# Mutational analysis of a minibinder against an Aeromonas amidase

The target is an amidase from Aeromonas, possibly a single domain of it: MNEVKNVVLQVASKEVGKQEIPKGSNWGPHVQGYLAAVGIGFPAAWCAAFVYWVFKQAGLIGKIPKTGGVLKMWRDAPVSCRVTDPQPGDVFIMDYGKGLGHTGIIERVDGDKLYTIEGNTNSEGSREGYEVARRVRSKAKCLGFLRFW

Starting binder: DEIEEEEKKLDPKEKRAFRLAKKAVLYFAKGDIKSFKKTRRQFFKYIKDNGLSEKQRIKLFRLMALLYRKYVLNN

Here is the predicted structure of the unmutated complex.
């Protein structure tokens, strides 16, 4: 059982550093692959698509909604997938209001700090989204967490 | 409407490309995949054939992402 979440994290980790081409475009060969996994064939925000793509590569799509929408993923996920104490391999959901959100995969939990792998973000600490990168997020600032494994 | 405000700022080539982009996203939102693929092909051909710069393409692609949010995710 724990081996399954390790596959999720291994798949996600392999993608770190892959970027939009050009930066800022929501497009490029890697992003096209992520978006195609949720049926989107044009430039679009892709953090939720990246999460779905990772679970698809891991063979774990039975519970995760097939969507490019962060808040749609939260709403459409089975309630049984919602967890309050996230673990490595779990998905975090942030709600920014006005239909905007962000999501990624938790690699490690350290108190309120979530060490994550995320699409449509960056490793430089800026608010621009253009790559798959590791970030640190606050557990307390998340809307919730989803376990699809 | 933020999409309408950004559209007003576009030059004539960008506006024509944007109309193709919007049409493609609207076909996708309706589930008309055949028309979506045809219109998407026309969009990418247009921006290539008319020499839209990298900066112009990024602007149009960001607008497509806004259209996706408005017409696909918020339905």
């Amino acid at each position: 059982m724990n081996e399954v979440k390790n596959v999720v994290l291994q798949v996600a980790s392999k993608e770190v550093g892959k970027q939009e081409i050009p930066k800022g475009s929501n497009w490029g060969p890697h992003v096209q692959g992520y978006l195609a996994a949720v049926g989107i064939g044009f430039p679009a925000a892709w953090c939720a698509a990246f999460v779905y793509w990772v679970f698809k590569q891991a063979g774990l799509i039975g519970k995760i909604p097939k969507t490019g929408g962060v808040l749609k993923m939260w709403r459409d996920a089975p309630v049984s997938c919602r967890v309050t104490d996230p673990q490595p391999g779990d998905v975090f959901i942030m709600d920014y209001g006005k239909g905007l959100g962000h999501t990624g995969i938790i690699e490690r939990v350290d108190g309120d700090k979530l060490y994550t792998i995320e699409g449509n973000t960056n490793s430089e600490g800026s608010r621009e989204g253009y790559e798959v990168a590791r970030r640190v997020r606050s557990k307390a600032k998340c809307l919730g967490f989803l376990r699809f494994w | 409407d933020e999409i309408e405000e950004e559209e007003k700022k576009l030059d004539p080539k960008e506006k024509r490309a944007f109309r193709l982009a919007k049409k493609a996203v609207l076909y996708f939102a309706k589930g008309d995949i055949k028309s979506f693929k045809k219109t998407r092909r026309q969009f990418f051909k247009y921006i290539k054939d008319n020499g839209l710069s990298e900066k112009q393409r990024i602007k149009l692609f960001r607008l497509m992402a806004l259209l996706y949010r408005k017409y696909v995710l918020n339905n």

All structures and binding effects described here are computed predictions, not measurements.

## 1. F28Y+F36Y

In the starting binder, F28 on helix 2 rests against target G39, I40 and F42, and F36 on helix 3 against target G41 and F42. With F28->Y + F36->Y, predicted affinity is higher, and this mutant becomes the parent. Y28 keeps I40 and F42, while Y36 keeps F42 and hydrogen-bonds to the G41 backbone. Binder R40 loses its own bond to G41 but stays in contact. The new bond may explain the gain, although this mutant cannot separate the mutations.

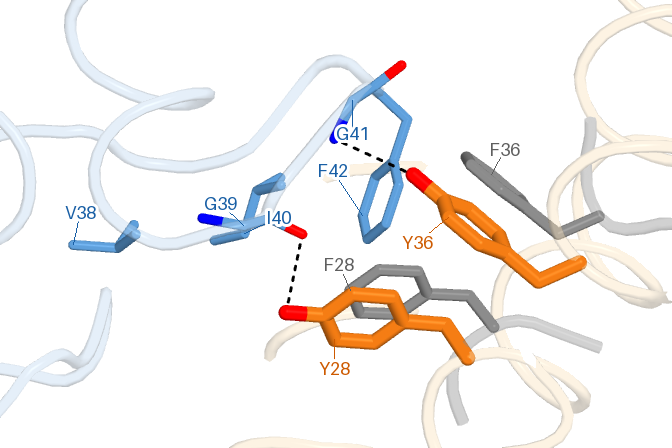
F28->Y + F36->Y beside target G39 to F42, with old side chains gray, new ones orange and target residues blue. In every panel, a dashed line is a polar contact in that particular model; the text follows the consensus of the predictions, so the two can differ.

## 2. R62K+Y68F

R62->K + Y68->F alters helix 4, where R62 hydrogen-bonds to the backbone of target G24 and Y68 lies against target I40, F42 and A44. The pair is predicted to weaken binding greatly. No reliable bound arrangement emerges, so the loss of the guanidinium group, the hydroxyl or both could be responsible.

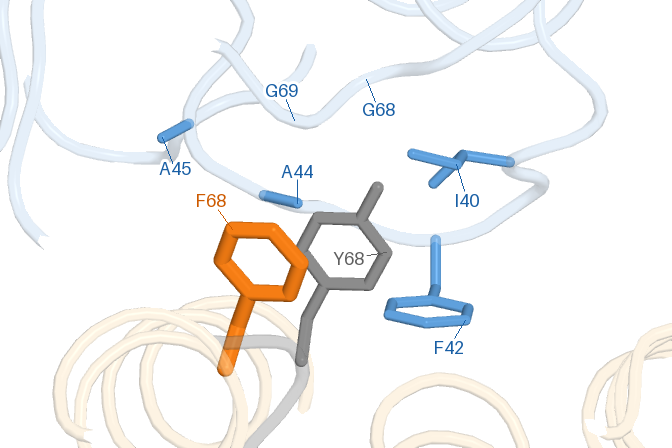
Y68->F near target I40, F42, A44 and G68.

## 3. A65F

A65->F enlarges a helix 4 residue that touches target A44. By the model, this mutant is far less likely to bind. Its placement on the target is uncertain; a phenyl ring plausibly cannot fit where the helix approaches so closely.

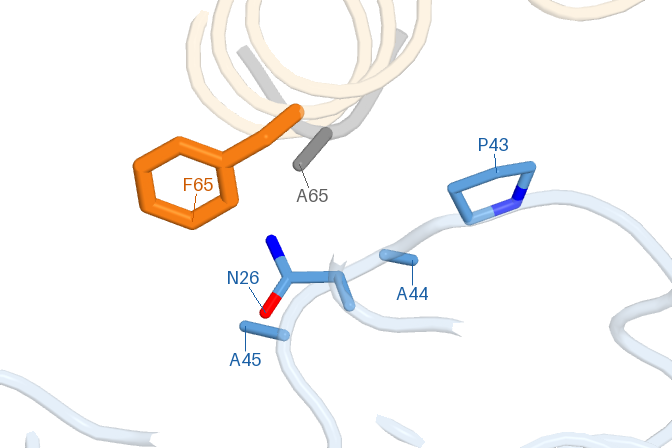
A65->F near target N26, P43, A44 and A45.

## 4. R40F+F44V

On helix 3, R40 contacts target G41 and F44 contacts target W27. R40->F + F44->V is expected to reduce affinity sharply. F40 reaches target W27, F42 and P43, but V44 makes no lasting contact. The added ring apparently cannot replace the one removed, or is itself unfavorable.

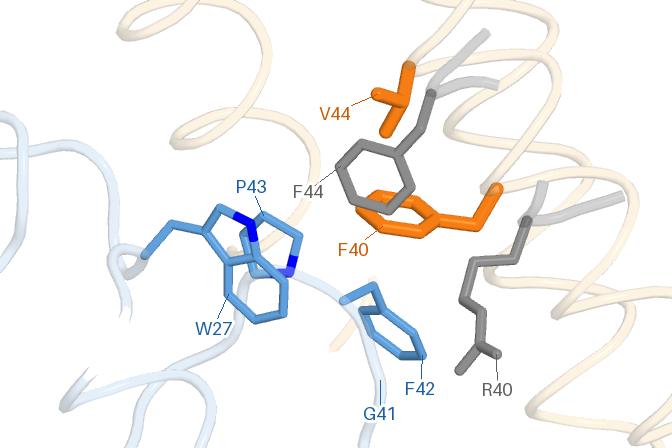
R40->F + F44->V with target W27, G41, F42 and P43.

## 5. F44I

F44->I changes only the binder ring that meets target W27. It is predicted to be severely damaging, and the complex cannot be modelled with confidence. Isoleucine is hydrophobic but shorter and branched, which suggests that the tryptophan needs a partner with the reach and flat face of phenylalanine.

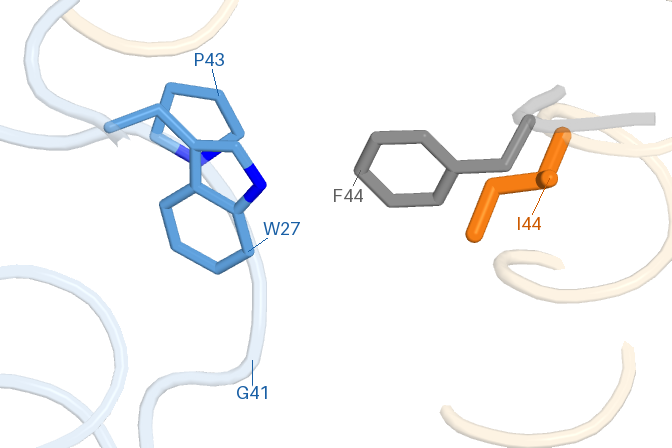
F44->I near target W27, G41 and P43.

## 6. R40W

R40->W replaces the flexible binder side chain beside target G41 with an indole. Predicted affinity is much lower, with no dependable binding geometry. Together with mutant 4, this suggests that position 40 accommodates rigid aromatic bulk poorly.

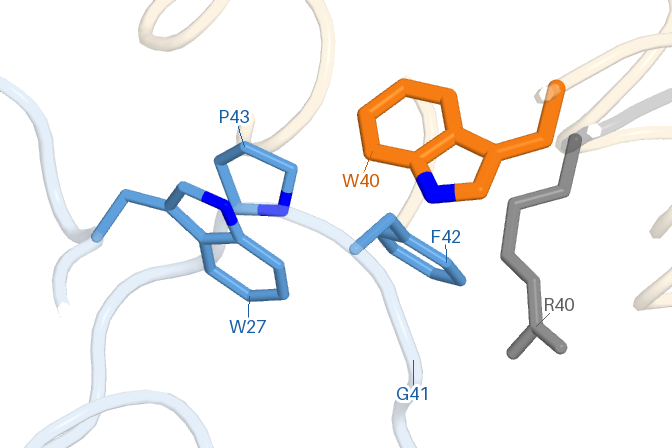
R40->W near target W27, G41, F42 and P43.

## 7. N74Q

N74, in the binder's C-terminal loop, only grazes target K98 and G99. N74->Q is expected to enhance affinity and is carried into the parent. Q74 hydrogen-bonds to the K98 backbone and leans on target L100, probably because the extra methylene extends the amide's reach. Elsewhere, binder A65 gains contact with target N26, and binder I58 loses target S25.

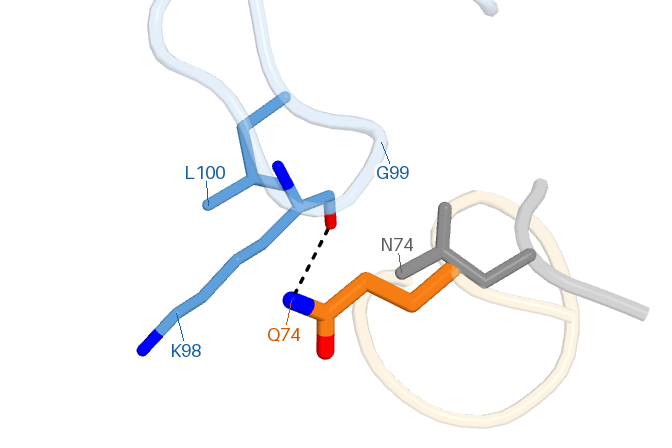
N74->Q beside target K98, G99 and L100.

## 8. Y28N

Binder Y28 covers target I40 and F42. The mutation Y28->N leaves the design far less likely to bind, by the model, and without a well-defined position on the target. A small polar amide is presumably a poor cover for these hydrophobic side chains.

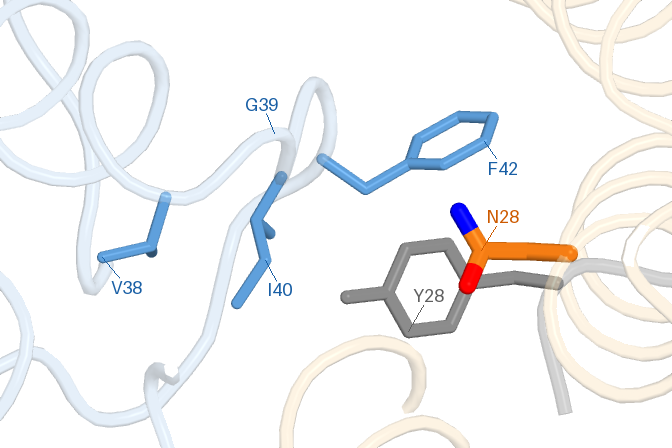
Y28->N near target V38, G39, I40 and F42.

## 9. Y36I+F61M

Y36->I + F61->M replaces aromatic residues on helices 3 and 4. Y36 bonds to the target G41 backbone and touches F42, while F61 meets target S25, W27 and P43. A large weakening of binding is predicted, and no trustworthy complex results. Both replacements are hydrophobic, so ring shape or the hydrogen bond probably matters, but neither mutation can be singled out.

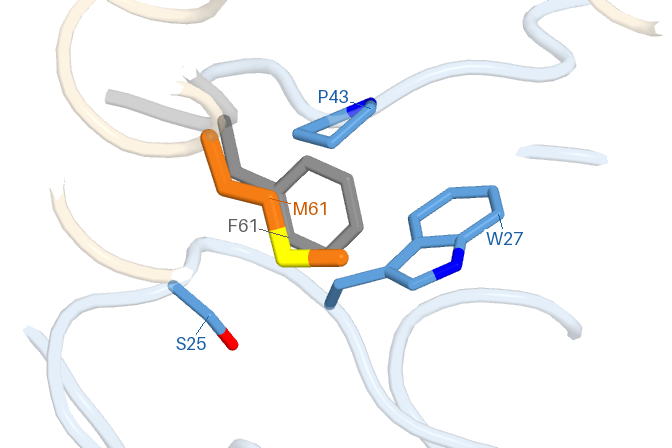
F61->M near target S25, W27 and P43.

## 10. Y28F

Y28->F restores the binder's original residue over target I40 and F42. The reversion is predicted to be tolerated, with essentially no change, and the parent retains Y28. F28 makes the same contacts, implying that the ring does the work and the hydroxyl adds little.

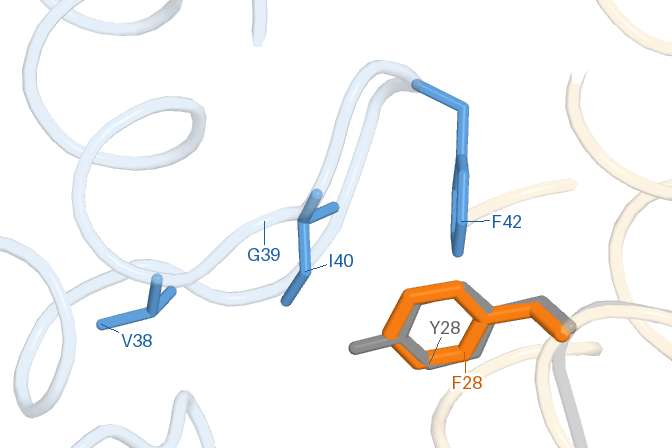
Y28->F beside target V38, G39, I40 and F42.

## 11. F44Y

F44->Y adds a hydroxyl to the binder ring lying on target W27. Predicted affinity is lower. Y44 hydrogen-bonds to the target G41 backbone but leaves W27, while binder F61 loses target S25 and binder A65 loses target A44. The new bond seems to be worth less than the packing it displaces.

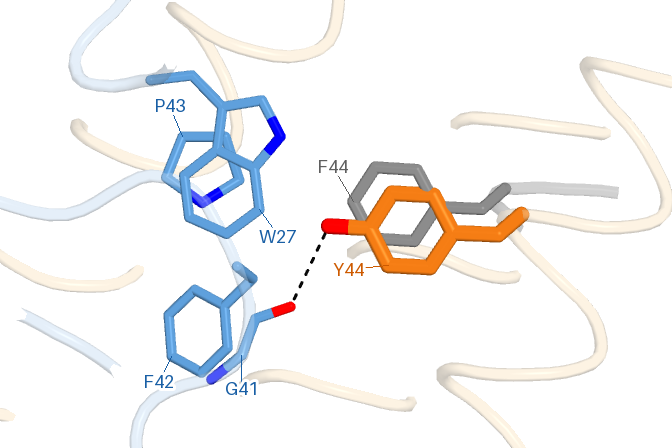
F44->Y with target W27, G41, F42 and P43.

## 12. A65L+R69E

Binder A65 touches target N26 and A44 and shares a main-chain hydrogen bond with P43; binder R69 lies along target L100. A65->L + R69->E is expected to reduce affinity. L65 contacts target A44 and A45, and E69 keeps L100, but binder F61 loses target S25 and binder R62 its bond to target G24. As in mutant 3, bulk at position 65 may displace the helix, though the charge reversal could also contribute.

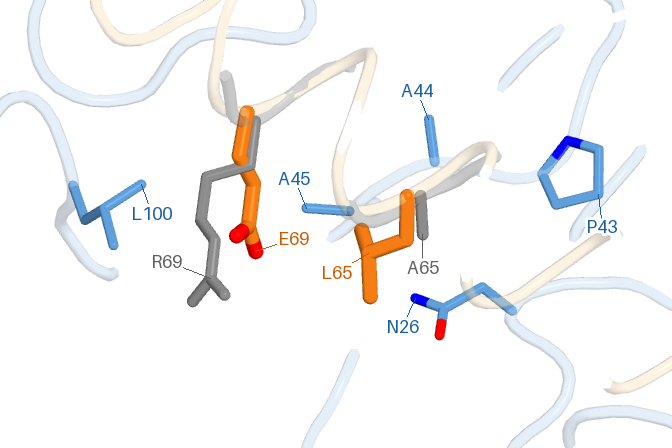
A65->L + R69->E with target N26, P43, A44, A45 and L100.

## 13. R62Y

R62->Y exchanges the binder arginine that touches target G24 and bonds to its backbone. The mutation is predicted to be highly damaging. Y62 finds no stable partner, and binder A65 loses target A44. A rigid ring probably cannot reach the backbone as a long, flexible donor can.

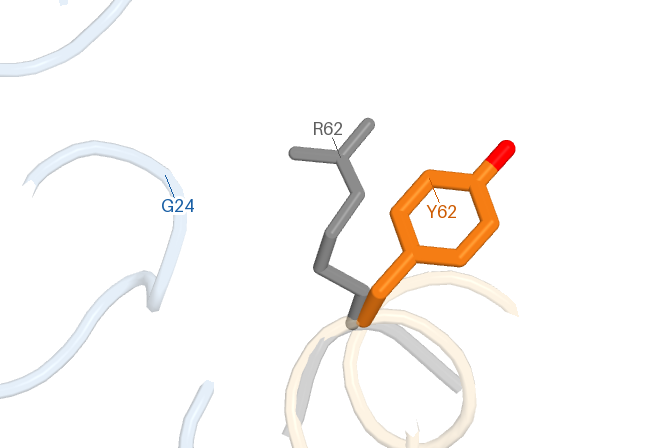
R62->Y near target G24.

## 14. F61Q+R62T

Binder F61 sits against target S25, W27 and P43, and its neighbor R62 bonds to target G24. With F61->Q + R62->T, predicted affinity is far lower, and the binding mode is unresolved. Losing the aromatic surface, shortening the donor or both may be the cause; threonine also tends to suit helices poorly.

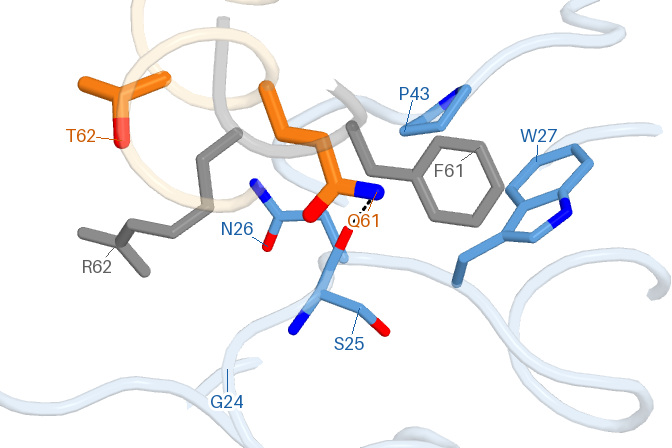
F61->Q + R62->T near target G24, S25, W27 and P43.

## 15. R40N+F61Y

R40->N + F61->Y changes the binder arginine against target G41 and the ring against target S25, W27 and P43. The pair is predicted to strengthen binding and gives the new parent. N40 hydrogen-bonds to the G41 backbone, while Y61 keeps W27 and P43 but not S25. A compact amide may suit this exposed backbone better than arginine, although the gain cannot be assigned to either mutation alone.

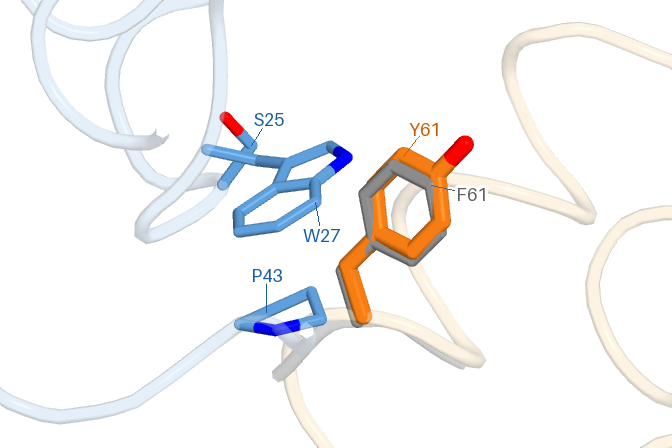
F61->Y beside target S25, W27 and P43.

## 16. Y36F

Binder Y36 touches target F42 and bonds to the G41 backbone. The reversion Y36->F is predicted to weaken binding, so the parent keeps Y36. F36 still meets F42 but lacks the hydrogen bond. Read alongside mutant 10, this points to the Y36 hydroxyl as the likely source of the gain in mutant 1.

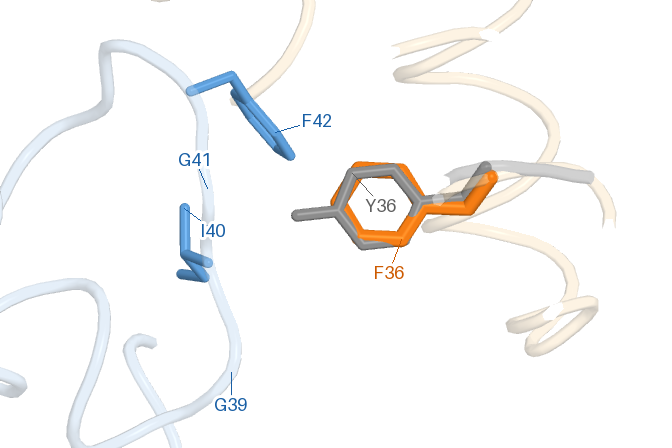
Y36->F beside target G39, I40, G41 and F42.

## The final design and what the target favors

The best design is mutant 15, which carries F28->Y + F36->Y + R40->N + F61->Y + N74->Q. Its predicted affinity is far higher than that of the starting binder, and its interface is modelled with confidence.

Final sequence: DEIEEEEKKLDPKEKRAFRLAKKAVLYYAKGDIKSYKKTNRQFFKYIKDNGLSEKQRIKLYRLMALLYRKYVLQN

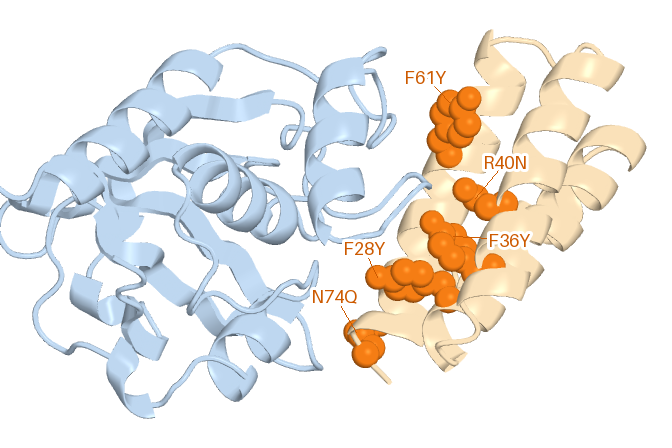
The whole final complex, with the target pale blue, the binder pale orange and side chains that differ from the start as orange spheres.

The predictions favor aromatic cover for the target's hydrophobic loop residues W27, I40, F42 and P43. Binder position 28 accepts phenylalanine or tyrosine over I40 and F42, and either ring serves at 61 over W27 and P43. Position 44 prefers phenylalanine against W27 to every alternative tried. Binder V25, M64 and Y68 also surround target F42, and binder R69 and L73 meet target L100, but none was mutated alone.

Around this core, the predictions favor hydrogen bonds to the target's loop backbone: tyrosine at 36 to G41, glutamine at 74 to K98 and, with less certainty, asparagine at 40 to G41. Position 65 is best left as alanine, close to target N26 and P43. Arginine remains the preferred residue at 62, although its contact with target G24 is absent from the final model, so contacts do not fully explain that preference.

The changes to avoid, by the model, are aromatic bulk at 40 or 62, large side chains at 65, non-aromatic replacements for the interface rings, and a hydrogen bond gained at the cost of packing against target W27.